Mutating a minibinder against a Pseudoalteromonas diguanylate cyclase

The target is a diguanylate cyclase from an unclassified Pseudoalteromonas, possibly just one domain of it.

Target sequence: MNRHGFHQSVNKLDDKSGFLLIADINNFKSINDRFGHNIGDKVLHRVAQTLKEQVRGSDIVARYVGEKFVIFFPSQDSDQLKLISHRLICSVSALDFSDLNENLTQVTISVGLDKGSVEANHFELLYEKADTLLYKAKSSGKNQFIMGHLERVTV

Starting binder: MEREREREERRRRAREFLEEINKLTDKELRELLRKKSSKEKVELFLKLGQRMQKAHQDLKDDPDFDPREAAREMVDFTERYMRIER

The two are predicted to dock like this:
Amino acid sequence: MNRHGFHQSVNKLDDKSGFLLIADINNFKSINDRFGHNIGDKVLHRVAQTLKEQVRGSDIVARYVGEKFVIFFPSQDSDQLKLISHRLICSVSALDFSDLNENLTQVTISVGLDKGSVEANHFELLYEKADTLLYKAKSSGKNQFIMGHLERVTV
Amino acid sequence: MEREREREERRRRAREFLEEINKLTDKELRELLRKKSSKEKVELFLKLGQRMQKAHQDLKDDPDFDPREAAREMVDFTERYMRIER
């Protein structure tokens, strides 16, 4: 599913509140530089398949731009999403790419997610919040998730 | 210098921790979680996962280390927890 399909799907939801997750493939430029864009495209495809397999049918998964994926969870249970986020990261890191090139030993993702609304007039803010958290996950060592703070913990 | 000795000691501790996790039975893990709140269970799981990741990092220079096997260990641990928590 692409960016357009993502927005079509969320616009059909009755309740547009939940969590937006943004995942990004670590060092993807290096994968393309080392192994070529044909292998890079196959990596994108396999990561996308893995993310889709690890979430529920009610969750909305899309490749949003480049090597960035978005997932909307119409669930507000932050504890469950921590478990799911960890599973997504581990499942991608466990993928076997040796059939593409024996030197492509591991691919990992970094993840940012935050709570909010995917309503059209709120989506950009939620996306920017999740993207900021993704950047922190990358700068803090990659291959991890950072979830937005929720309540009085941030104070 | 003593730096290689320190690295080997970290590797030994990492192997010991991973062995302890691998030896946990479903019954033992279920008992460890039994009296914990939902938040406490998730916190313990994430803490153990972080320690497993650190252990894998401490072993990355070991000639026998396989990063895909390490990732499979993380997936397996995660799936065990989610199954038992249900």

All structures and effects described here were computed, and none was checked by experiment.

The first variant made the mutation V75L in the binder's fourth helix, where valine lay against target C90 and S91. Computed binding went up sharply, and this became the running best. Leucine kept the same partners, while binder M82 picked up target I84. Leucine reaches one carbon farther than valine and is more comfortable in a helix, so it probably filled the space over those small target side chains better.

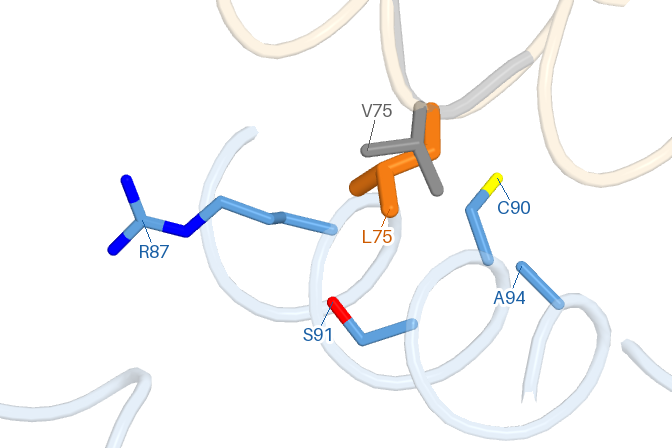
V75L near target R87, C90, S91 and A94, with the old side chain gray, the new one orange and target residues blue. In every panel, a dashed line is a polar contact in that particular model; the discussion ignores those that don't recur across predictions.

Q50E, in the binder's third helix, replaced a glutamine that had no consistent contact with the target. The calculation was essentially indifferent, and the mutation was not kept. Glutamate found no partner either, which likely explains why the added charge mattered so little.

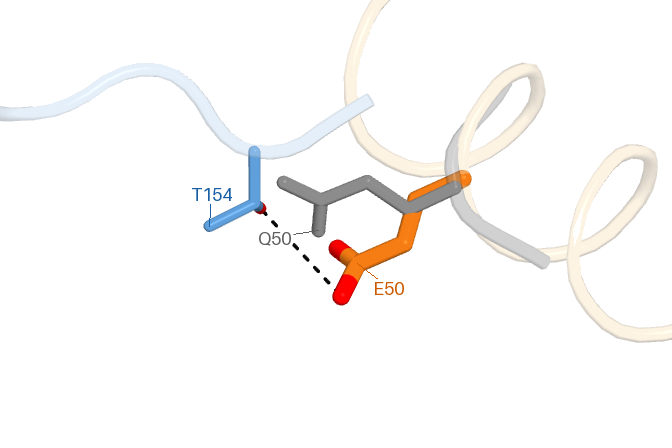
Q50E shown with target T154.

One turn along the same helix, K54E reversed the charge of a lysine that also lacked a steady partner. Computed binding stayed about level, so the running best stood. The glutamate made no lasting contact. Elsewhere, binder E85 gained target L83 and binder L46 lost target F145, with no evident net effect.

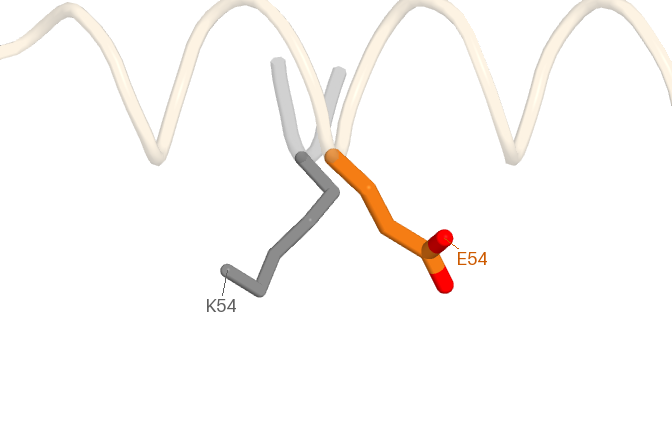
K54E, with no target residue near enough to draw.

The next variant combined V42L, R68K and E85Q. Binder V42 had nestled against target D79, K82 and L83, R68 had formed a salt bridge with target D96 while lying against it, and E85 had hydrogen bonded to target Q80. The combination was strongly disfavored by the calculation and was dropped. L42 touched only D79, K68 kept the salt bridge without the packing, and Q85 had no regular partner. Binder L46 and M82 also lost target F145 and I84, respectively. New contacts, including a salt bridge from binder K39 to target D79, apparently could not compensate, though the blame cannot be assigned to a single mutation.

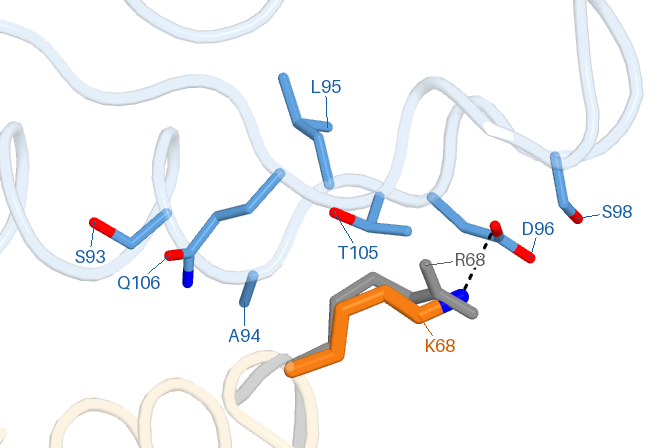
R68K beside target D96 and its neighbors, including A94, L95 and Q106.

L46I and L75F were tried together. Binder L46 had rested on target K82 and F145, and L75 on target C90 and S91. This variant was expected to be a much weaker binder, and the model could not place it reliably on the target. Phenylalanine may be too bulky at 75, or isoleucine's branching near the backbone may fit poorly at 46, but the pair does not separate these possibilities.

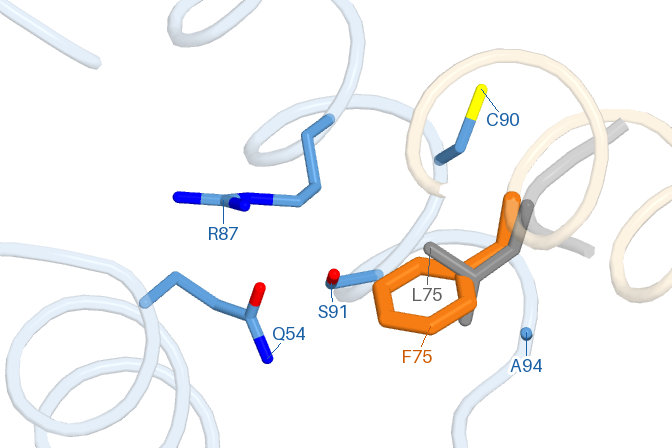
L75F overlaid on the earlier design's pose, near target R87, C90, S91 and A94.

Then came E9R, R68D and R72K. Binder E9, in the first helix, had no regular target contact, R68 paired with target D96, and R72 only grazed target A94. Computed binding fell steeply, leaving no trustworthy arrangement of the complex. Aspartate at 68 would put a negative charge opposite D96, making repulsion a plausible cause, although the other mutations may have contributed.

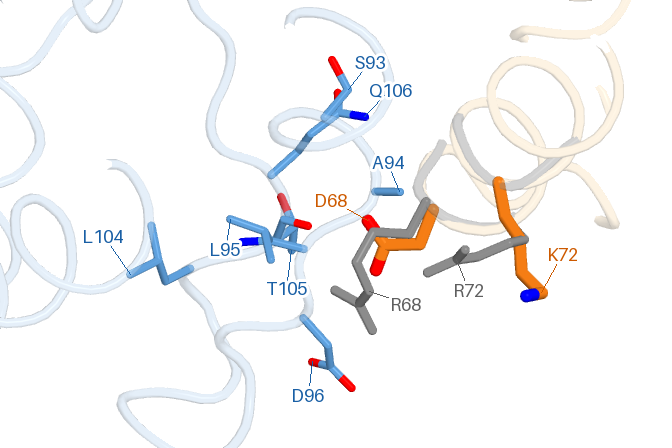
R68D and R72K superimposed on the earlier pose, with target A94, D96 and nearby residues.

Another variant carried F45L, R68N and L75K. The ring of binder F45 had covered target L83 and H86, R68 had engaged target D96, and L75 had sat over target C90 and S91. These mutations were expected to hurt badly, and no dependable binding geometry emerged. Together they shrank an aromatic contact, removed the charge needed for a salt bridge and put a charge into a packing site. Any of those could have been costly.

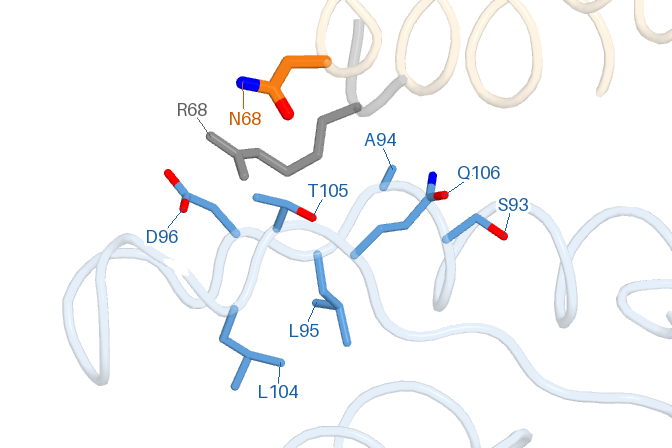
R68N placed on the earlier pose, near target S93, A94, D96 and Q106.

L75I swapped the leucine over target C90 and S91 for its isomer. The calculation disfavored it by a wide margin. Isoleucine still touched both residues, but binder V42 and M82 lost target L83 and binder T78 lost target R87, despite gains at binder P67 and Y81. Like the original valine, isoleucine branches right next to the backbone. That both fared worse than leucine suggests that shape matters here as well as hydrophobicity, perhaps by setting how the whole helix lies.

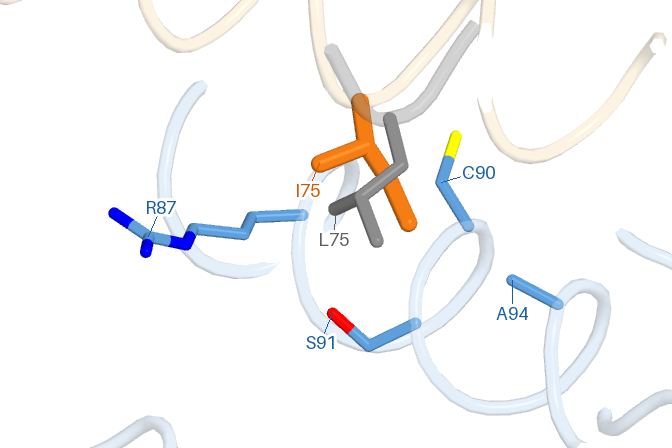
L75I with target R87, C90, S91 and A94.

R68K was then tested alone, replacing the arginine that lay against target D96 and paired with its charge. Computed binding went down, though less than when V42L and E85Q had accompanied it. Lysine preserved both interactions with D96, while binder Y81 gained target L83 and binder M82 lost target I84. The local contacts do not explain the drop. Arginine's broad, flat tip can make paired hydrogen bonds to a carboxylate, which may give it an advantage over lysine.

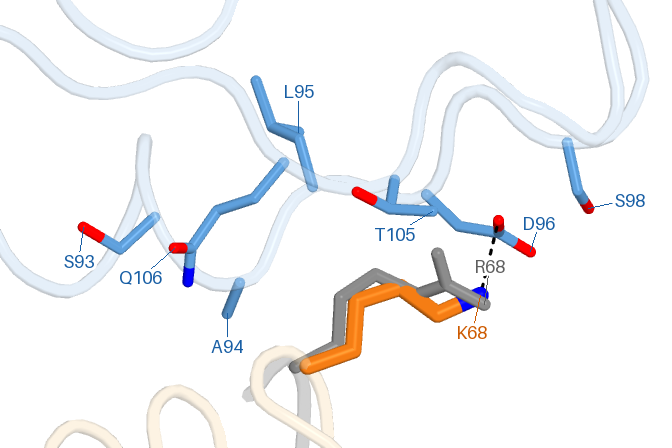
R68K with target D96 and the surrounding A94, L95, T105 and Q106.

M82L changed a fourth-helix methionine that stretched across target L83, I84 and R87. The result was expected to be a far weaker binder. Leucine held L83 and R87 but missed I84, and binder R68 gained target T105. Methionine's longer, flexible chain probably follows this surface better. Losing I84 is unlikely to be the whole explanation, since that contact also vanished with the milder R68K.

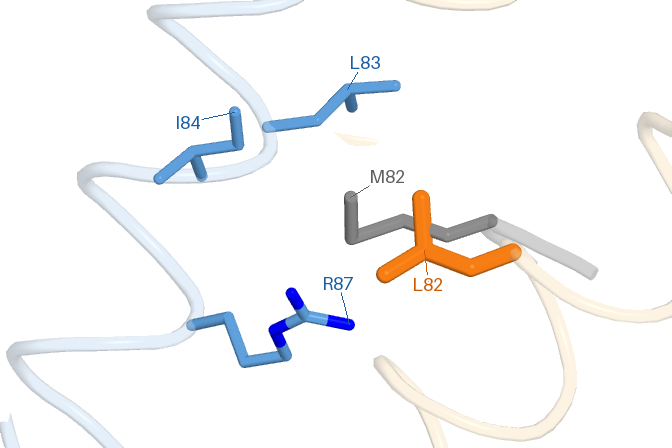
M82L next to target L83, I84 and R87.

L75P put proline in place of the leucine facing target C90 and S91. Computed binding dropped heavily, and the model found no convincing docked position. Proline lacks the backbone NH that a helix uses for hydrogen bonding, so it likely distorted the fourth helix while also giving up leucine's reach.

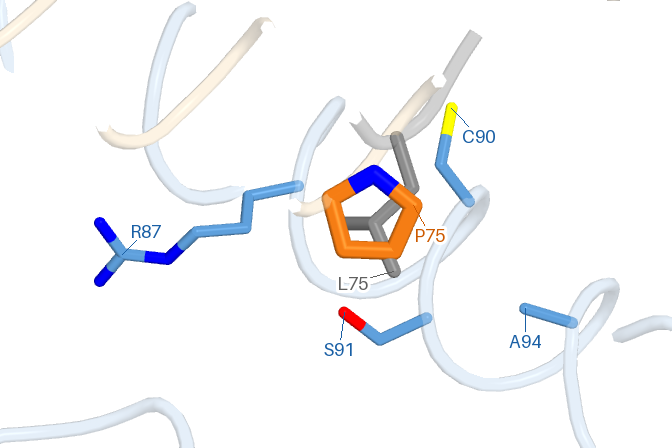
L75P near target R87, C90, S91 and A94.

V42H, R72V and M82W arrived together. Binder V42 had touched target D79, K82 and L83, R72 had brushed target A94, and M82 had spanned target L83, I84 and R87. The set was strongly disfavored, with the binder's placement left uncertain. Rigid rings at 42 and 82 may have crowded sites that suited a small or flexible side chain, but none of these mutations was tested separately.

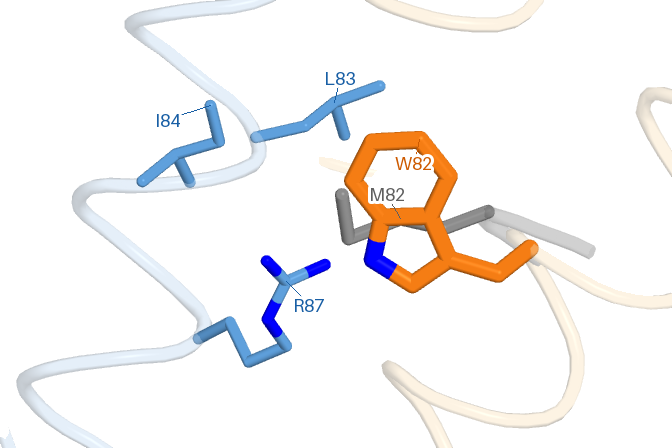
M82W with target L83, I84 and R87.

L46A trimmed the third-helix leucine that lay on target K82 and F145. This was expected to hurt a great deal, and no reliable complex was predicted. Alanine suits helices well, so the likelier problem was lost nonpolar bulk, either against the target or in support of the binder's own fold.

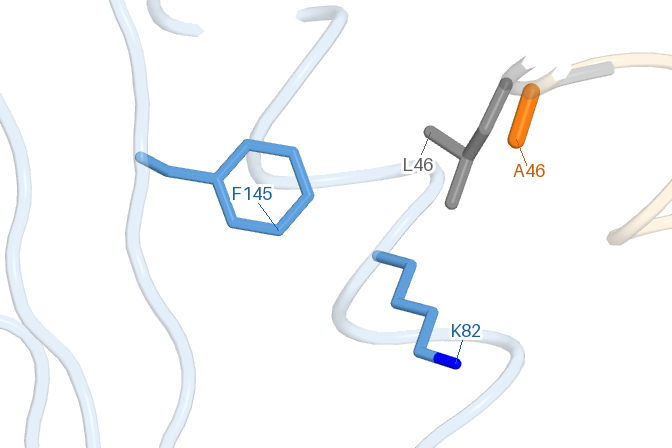
L46A opposite target K82 and F145.

G49A and Q57E altered third-helix residues that had no steady contact with the target. The pair was favored by the calculation and became the running best, on top of V75L. A49 just reached target H86, while E57 stayed unpaired. Binder M74 gained H86 and binder Y81 gained target L83, whereas binder V42, L46 and M82 lost target K82, F145 and I84, respectively. Replacing glycine with alanine could have steadied the helix and filled a small gap, though its effect cannot be separated from that of Q57E.

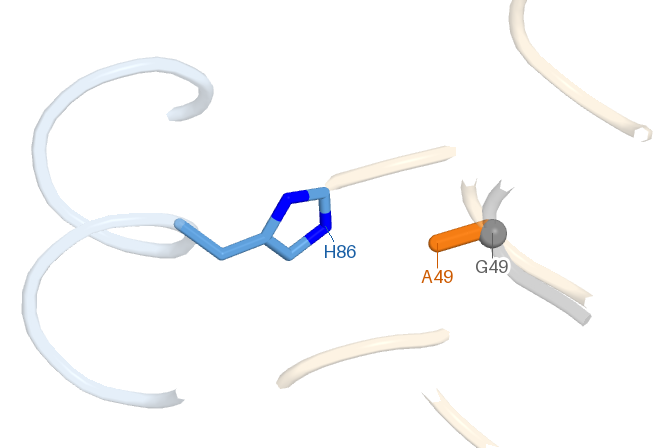
G49A beside target H86.

K35G, Q50E and Y81F were added to that design. Neither binder K35, in a loop, nor Q50 had a regular target partner, while Y81 leaned on target L83. Computed binding went up, and all three were carried forward. G35 and E50 remained without partners, and F81 kept L83. Binder V42 regained target K82, M82 regained target I84, and E85 came against L83. Removing tyrosine's hydroxyl may suit that nonpolar patch, and glycine may relax the loop. Q50E alone had made little difference in the earlier background, but no single mutation can be credited here.

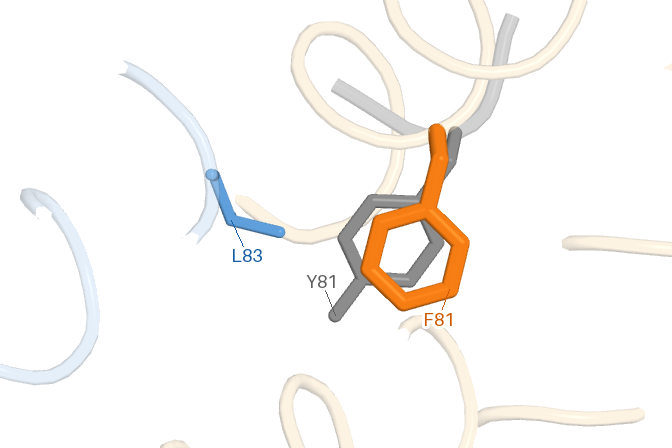
Y81F against target L83.

That variant was the best overall. It carried K35G, G49A, Q50E, Q57E, V75L and Y81F, had a confidently modelled interface, and was expected to be a much stronger binder than the starting design.

Final binder: MEREREREERRRRAREFLEEINKLTDKELRELLRGKSSKEKVELFLKLAERMQKAHEDLKDDPDFDPREAAREMLDFTERFMRIER

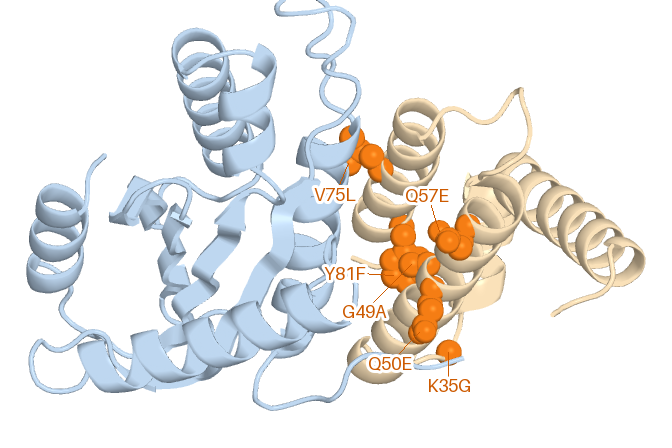
The whole final complex, with the target pale blue, the binder pale orange and side chains that differ from the start as orange spheres.

For this target, the predictions favor a mostly nonpolar face, built from the binder's third and fourth helices, against the target helix running from D79 to A94. The best-supported choices are leucine at binder 75 over target C90 and S91, methionine at 82 across target L83, I84 and R87, leucine at 46 beside target K82, and arginine at 68 facing target D96. Binder V42, F45, A71, M74 and F81 complete the packing, and a small A49 fits near target H86, though their individual contributions were not isolated. Modelled hydrogen bonds link binder T78 to target H86, binder E85 to target Q80, and the backbone of binder P67 to target Q106.

The predictions argue against valine, isoleucine or proline at binder 75, alanine at 46, leucine at 82 and lysine at 68. They also caution, from combined mutations only, against larger residues at 42, rings at 75 or 82, a charge at 75, and losing the positive charge at 68. Charge changes at binder 50 and 54 made little difference alone, whereas even conservative swaps on the contact face could lower computed binding considerably.